# Nanobody design against the ribonuclease 3 DRBM domain

A tyrosine in a loop of the target stood out at this site, with several side chains of the starting nanobody gathered around it. The target was the double-stranded RNA-binding (DRBM) domain of ribonuclease 3 from Roseburia hominis. Nothing was measured experimentally: all structures and binding effects were computed.

Target sequence: DSIGQLEILARRGYFSIPQYDFKETHDEDGNPVWNCKCSIKEKDTVTNGRSSSKKDAKKQAAYDMLTFVLE

Starting nanobody (VHH): EVQLVESGGGVVQPGGSLRLSCAASGFPIIIYTSYWYRQAAGIERELIASIVFSGRTEYVDSVKGRFTISRDNSENTMYLQMNSLRAEDTGLYYCTARLRVLGVPPSEDDYYWGQGTLVTVSS

The two are predicted to dock like this:
Amino acid sequence: DSIGQLEILARRGYFSIPQYDFKETHDEDGNPVWNCKCSIKEKDTVTNGRSSSKKDAKKQAAYDMLTFVLE
Amino acid sequence: EVQLVESGGGVVQPGGSLRLSCAASGFPIIIYTSYWYRQAAGIERELIASIVFSGRTEYVDSVKGRFTISRDNSENTMYLQMNSLRAEDTGLYYCTARLRVLGVPPSEDDYYWGQGTLVTVSS
């Protein structure tokens, strides 16, 4: 998956271990919504994921970061 | 251990179709920029198609509209669909994969080649 792939690249020395920051918010109906930011020390770009699932929010953020770092 | 193995080559008449496969083992092909090259007798190897992680593709003009590069992550395999084949498409077809990371110079350590599959287009 994208989380694991990003971690493998970091461990191979291409960039620092990705950092994930989570925030729980709520939608108009009061349902929980997880927001996840993915950042890498050497990169200026911060990617975001948003889902009712904490894990899926992380996956979305990681996928977008992979898209950014893999030209 | 890392390996790329091409298959699907053969003899086909002009106007025919073939689908080439490039099966990867030992690494996830989807995160590598992947390429198809071909080489006809007596000339240098030619890059003909590429696909990046996001799925964006590029083709050389001589194959645009006739060839389609694709991949299947669940099979860890890249494909080249070749339609409307011509005699000049005859050659040895190679797949390659290279890890391209933004801001990092390319390394030969993450650049893999298959051994090739032969495509012959003749009457």

Residues were numbered sequentially along each chain, without an antibody numbering scheme. The binder's CDR3 met that tyrosine, Tyr14, through Leu99, Val101, Val104 and Asp110, while CDR1 and CDR2 lay against the target's helices and terminal Glu71. Each candidate carried swaps in the parent, the best binder up to that point.

## 1. p.Thr33Val and p.Leu102Arg

Binder Thr33 had no lasting contact. Leu102 rested against target Phe68, Val69 and Glu71, and its backbone hydrogen-bonded to Lys43 and Val69. Predicted binding was essentially unchanged, and the parent stayed.

Val33 grazed target Glu71. Arg102 kept the Val69 bond and gained bonds to the target backbone at Phe68 and Leu70, but lost the Lys43 bond. Elsewhere, binder Arg100 formed a salt bridge with Glu71 and Tyr32 bonded to Arg12, while Val101 left Phe15. Gains and losses may have cancelled.

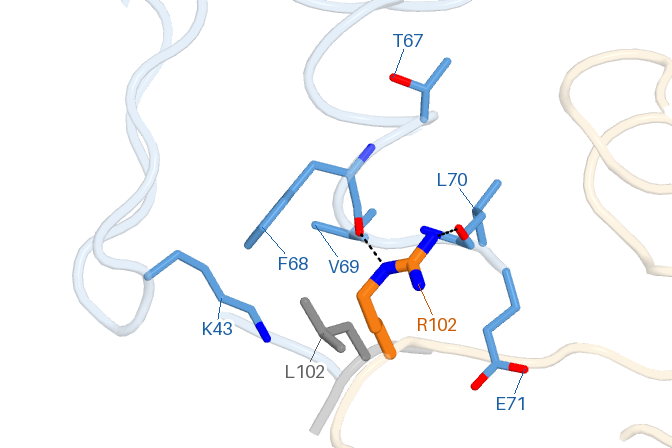
The p.Leu102Arg swap, with the old side chain gray, the new one orange, and target residues including Lys43, Phe68, Val69 and Glu71 blue. Here and below, any dashes link polar atoms that lie close in one sampled model; some don't hold up in repeat predictions, and the text doesn't count them.

## 2. p.Tyr32Asp and p.Val52Arg

Binder Tyr32 brushed target Arg12, and Val52 sat against target Glu71. Predicted affinity decreased sharply, and both swaps were dropped.

Neither new residue could be placed reliably, so contacts offered no explanation. Putting opposite charges near Arg12 and Glu71 was not enough to give a dependable complex.

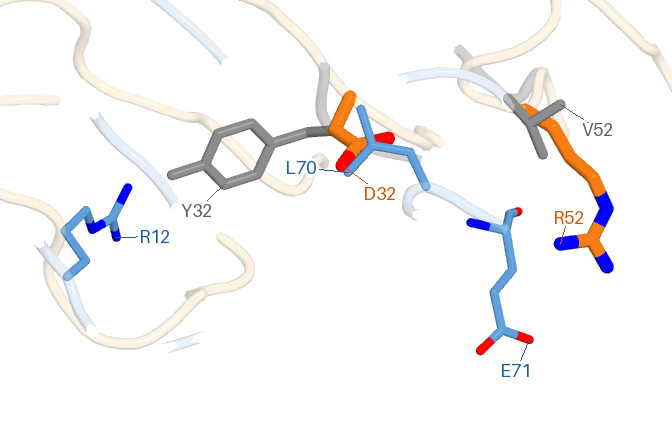
The p.Tyr32Asp and p.Val52Arg swaps overlaid on the parent's pose, with target Arg12, Leu70 and Glu71.

## 3. p.Arg100Ile

Binder Arg100 made only glancing contact with target Val69, Leu70 and Glu71. The candidate ranked about level with the parent and was not kept.

Ile100 skimmed Val69 and Leu70. Exchanging a charged side chain for a hydrophobic one mattered little, suggesting a peripheral position.

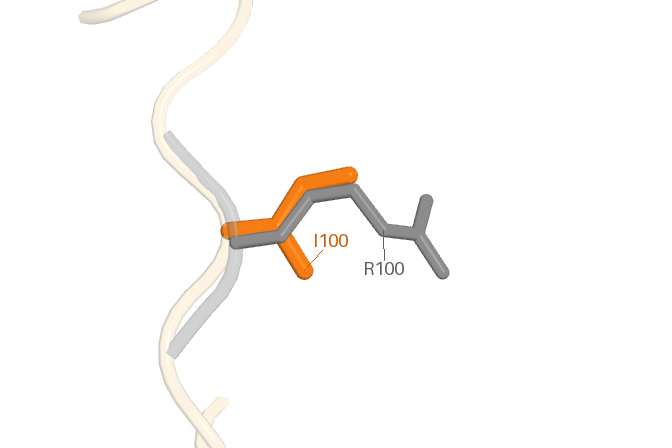
The p.Arg100Ile swap, with no target residue near enough to be drawn.

## 4. p.Ile31His and p.Phe53His

Binder Ile31 touched target Gln5 and Leu70, and Phe53 covered a helical patch of target Tyr63, Leu66, Thr67 and Leu70. Predicted binding was far weaker, so the parent remained.

The histidines had no trustworthy placement. Their polar rings probably suited this largely hydrophobic surface poorly, although the loss could not be divided between the swaps.

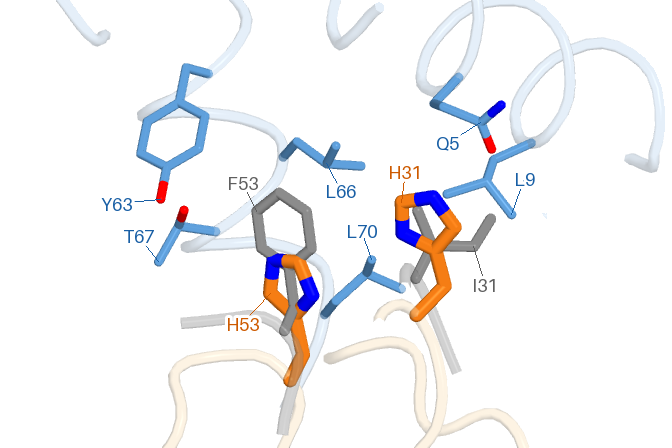
The p.Ile31His and p.Phe53His swaps beside target Gln5, Leu9, Tyr63, Leu66, Thr67 and Leu70.

## 5. p.Ile31Thr and p.Arg100Asn

Binder Ile31 lay against target Gln5 and Leu70, while Arg100 sat at the fringe of target Val69, Leu70 and Glu71. The pair was predicted to diminish binding and was discarded.

Thr31 and Asn100 kept the same partners, leaving the cause unclear. The smaller, more polar threonine may have buried less hydrophobic surface, but an effect of Asn100 was also possible.

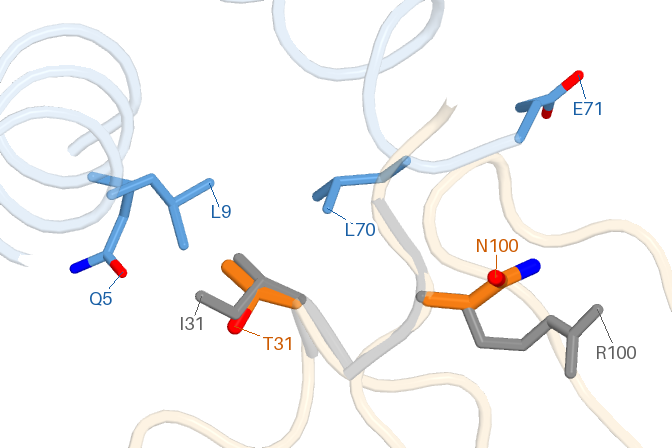
The p.Ile31Thr and p.Arg100Asn swaps with target Gln5, Leu9, Leu70 and Glu71.

## 6. p.Arg56Lys

Arg56, in the binder's CDR2, only just reached target Glu71. Predicted affinity stayed about the same, and the parent was retained.

Lys56 preserved the positive charge but made no persistent contact. The light touch on Glu71 had apparently contributed little.

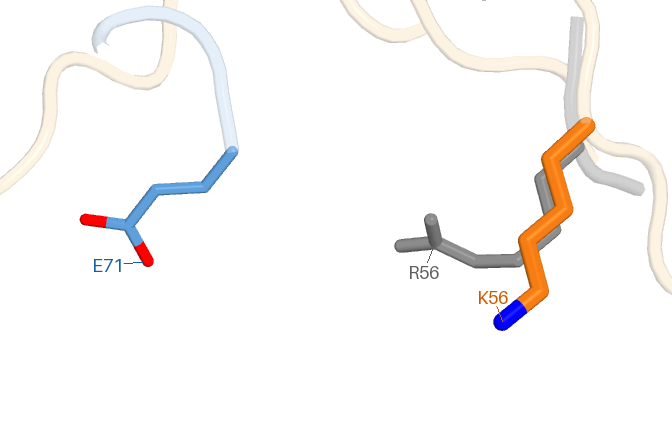
The p.Arg56Lys swap near target Glu71.

## 7. p.Val52His and p.Phe53Leu

Binder Val52 met target Glu71, and Phe53 lay across target Tyr63, Leu66, Thr67 and Leu70. This candidate ranked lower and was set aside.

The positions of both new residues were uncertain. Leucine, though hydrophobic, may have been a poor substitute for a broad aromatic ring, or histidine may have been too bulky at position 52.

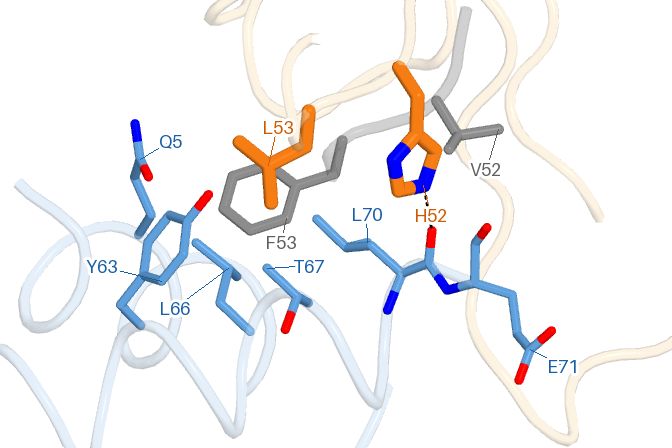
The p.Val52His and p.Phe53Leu swaps with target residues including Tyr63, Leu66, Leu70 and Glu71.

## 8. p.Glu108Arg

Glu108, in the binder's CDR3, had no regular partner on the target. Predicted binding was improved, and this candidate became the parent.

Arg108 lay against target Tyr14, although binder Asp110 lost its hydrogen bond to that tyrosine. Arginine's long chain and flat, positively charged end suit an aromatic ring, a plausible source of the gain. Removing a negative charge may also have helped.

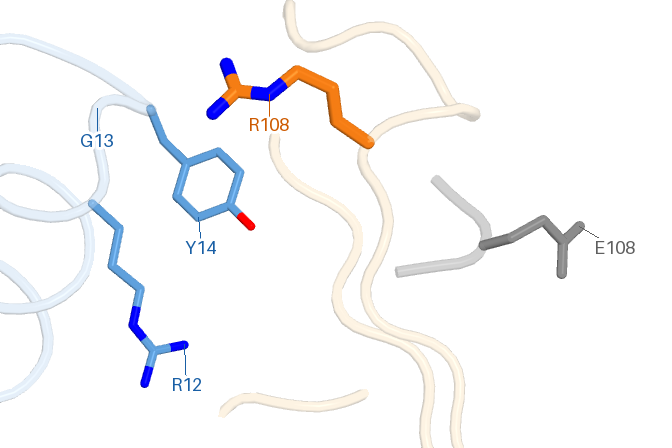
The p.Glu108Arg swap with target Arg12, Gly13 and Tyr14, the earlier binder overlaid on the candidate's pose.

## 9. p.Leu102Gly and p.Tyr111Asp

Binder Leu102 pressed against target Phe68 and Val69, with its backbone bonded to Lys43 and Val69. Tyr111 had no sustained contact. Predicted binding was reduced, and neither swap was carried forward.

Gly102 kept the backbone bonds but lost the packing, and Asp111 found no partner. Binder Arg108 also left target Tyr14, and Asp110 lost its salt bridge to target Arg12. Glycine may have loosened CDR3, or the new aspartate may have disturbed its neighbors.

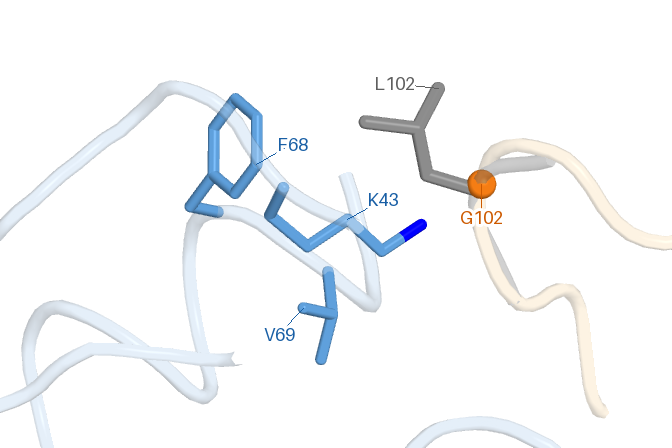
The p.Leu102Gly swap beside target Lys43, Phe68 and Val69.

## 10. p.Val52Tyr and p.Val104Tyr

Binder Val52 contacted target Glu71, and Val104 contacted target Tyr14. Predicted affinity decreased, leaving the parent in place.

Tyr104 stayed against Tyr14 and hydrogen-bonded to the target backbone at Gly13 and Tyr14, while binder Arg100 gained a salt bridge to Glu71. However, Tyr52 held no contact, and binder Val101 came away from target Phe15. The lost packing may have outweighed the new polar bonds, which had to compete with water.

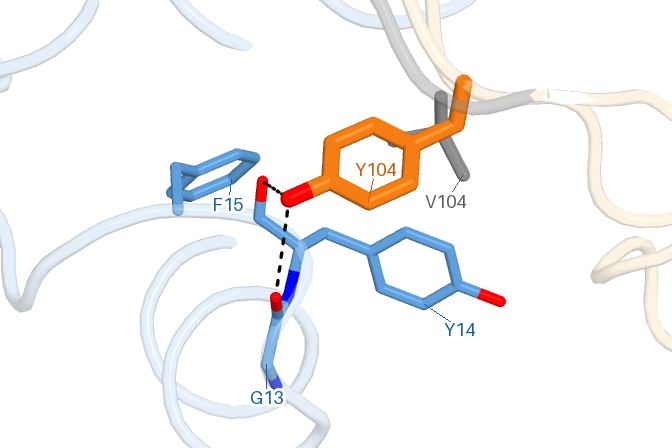
The p.Val104Tyr swap with target Gly13, Tyr14 and Phe15.

## 11. p.Ile31Leu and p.Val104Met

In this parent, Ile31 touched target Gln5, Leu9 and Leu70, and Val104 rested on target Tyr14. The swaps were predicted to boost binding, and both entered the parent.

Leu31 kept only Gln5, and Met104 remained on Tyr14, so the contacts did not explain the gain. Flexible methionine might have fitted the ring more closely, but neither swap was tested alone.

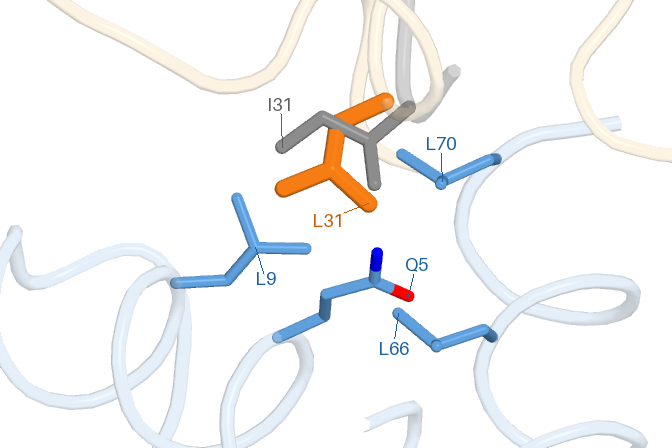
The p.Ile31Leu swap near target Gln5, Leu9, Leu66 and Leu70.

## 12. p.Val101Asn and p.Gly103Asn

Binder Val101 nestled against target Tyr14 and Phe15, and Gly103 lightly touched target Lys43. The candidate ranked far lower and was dropped.

Neither asparagine was modelled with confidence. A polar amide probably suited the aromatic pair less well than valine, and replacing glycine could also have strained the loop.

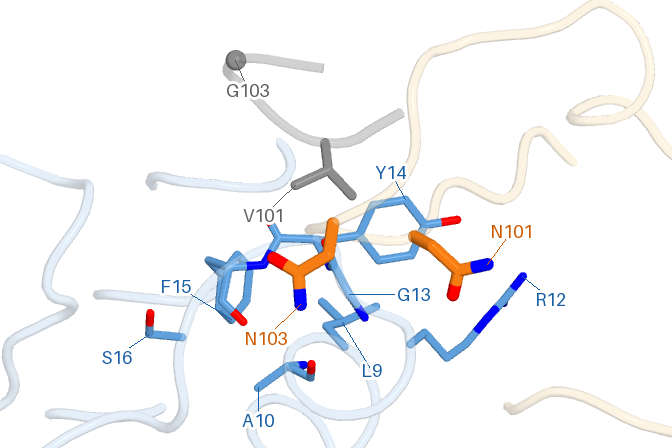
The p.Val101Asn and p.Gly103Asn swaps overlaid on the parent's pose, with target residues including Leu9, Arg12, Tyr14 and Phe15.

## 13. p.Leu31Ile and p.Arg108Glu

These swaps restored two starting residues. Binder Leu31 touched target Gln5, and Arg108 was modelled here with a backbone hydrogen bond to target Tyr14. Predicted binding was weaker, so Leu31 and Arg108 stayed.

Ile31 regained target Leu9 and Leu70, but Glu108 had no stable contact, and binder Asp110 lost its salt bridge to target Arg12. This agreed with the predicted benefit of Arg108 in candidate 8, without settling the role of position 31.

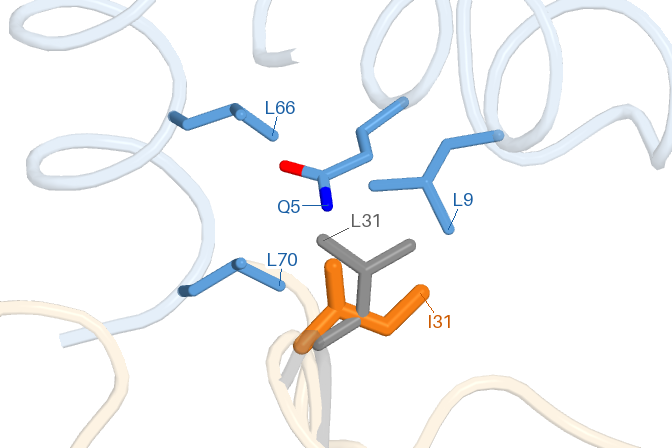
The p.Leu31Ile swap with target Gln5, Leu9, Leu66 and Leu70.

## 14. p.Ile30Val and p.Asp110Glu

Binder Ile30 grazed target Gln5, and Asp110 formed the salt bridge with target Arg12. Predicted binding was greatly reduced, and the parent was kept.

Neither replacement could be located with confidence. Both swaps were chemically conservative, and the size of the loss went unexplained.

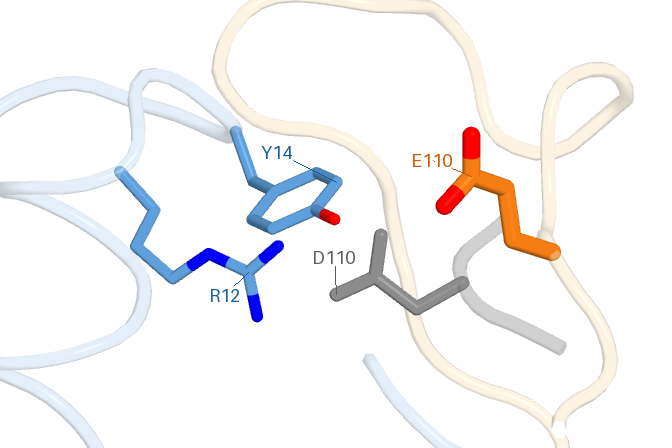
The p.Asp110Glu swap overlaid on the parent's pose, beside target Arg12 and Tyr14.

## 15. p.Leu102Arg and p.Asp110Glu

Binder Leu102 lay against target Phe68 and Val69 and bonded through its backbone to Lys43 and Val69, while Asp110 paired with target Arg12. Predicted affinity increased, and the candidate became the parent.

Arg102 preserved those contacts and added a hydrogen bond to the Phe68 backbone. Glu110 kept the salt bridge and hydrogen-bonded to target Tyr14, perhaps through its longer reach. Adding polar bonds without sacrificing packing was a likely advantage. Yet these swaps had brought no gain in candidates 1 and 14, so their effects seemed to depend on the accompanying residues, and neither could take sole credit.

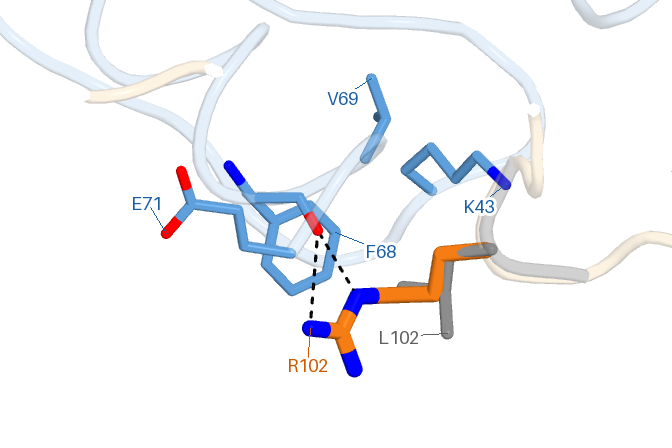
The p.Leu102Arg swap with target Lys43, Phe68, Val69 and Glu71.

## 16. p.Leu31Phe and p.Phe53Leu

Binder Leu31 now touched target Gln5 and Leu9, and Phe53 covered target Tyr63, Leu66, Thr67 and Leu70. The exchange was predicted to diminish binding greatly and was not adopted.

The binder shifted: Phe31 took over the helical patch, and Leu53 sat on target Leu70 and Glu71. Binder Pro28 reached Gln5 and Arg98 bonded to the Glu71 backbone, but Leu99 left Tyr14 for Leu70. The patch seemed to draw in the relocated aromatic ring at the expense of the overall fit.

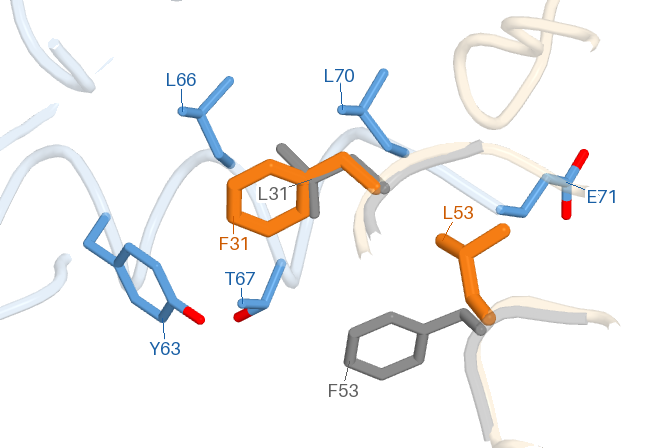
The p.Leu31Phe and p.Phe53Leu swaps with target Tyr63, Leu66, Thr67, Leu70 and Glu71, the earlier binder overlaid on the candidate's pose.

## The resulting design

Candidate 15 was the best overall, carrying p.Ile31Leu, p.Leu102Arg, p.Val104Met, p.Glu108Arg and p.Asp110Glu. It ranked far higher than the starting nanobody, and its interface was predicted with moderate confidence.

Final sequence: EVQLVESGGGVVQPGGSLRLSCAASGFPIILYTSYWYRQAAGIERELIASIVFSGRTEYVDSVKGRFTISRDNSENTMYLQMNSLRAEDTGLYYCTARLRVRGMPPSRDEYYWGQGTLVTVSS

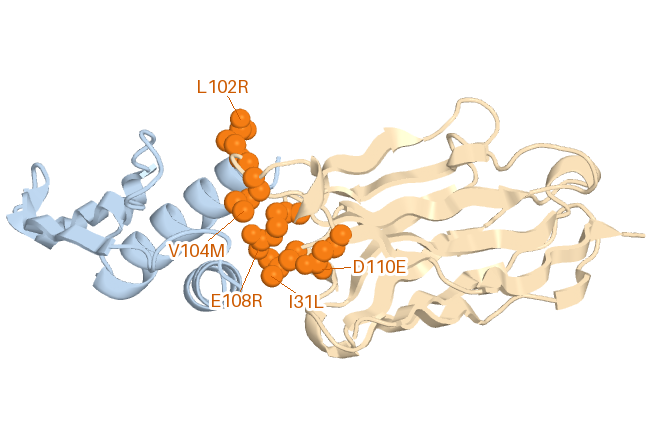
The whole final complex, with the target pale blue, the binder pale orange, and side chains that differ from the start as orange spheres.

## What the predictions favored

Around target Tyr14 and Phe15, the predictions favored hydrophobic CDR3 side chains (Leu99, Val101 and Met104), joined by Arg108, the only swap to improve predicted binding alone. An acidic residue at binder position 110 paired with target Arg12. Position 102 supplied backbone bonds to target Lys43 and Val69, and suited leucine or arginine, both long enough to lie against Phe68 and Val69.

On the target's helices, they favored aromatic Phe53 over Tyr63, Leu66, Thr67 and Leu70, a compact Val52 beside it, and an aliphatic residue at position 31. Binder Phe27 also met target Ile8 and Arg12, and Ser54 bonded to Glu71, though neither was varied.

The changes to avoid, all inferred from paired swaps, were polar residues at binder positions 31, 53 and 101, bulky ones at 52, glycine at 102, and moving the aromatic ring from 53 to 31. New hydrogen bonds and salt bridges did not improve predicted binding where existing packing was lost.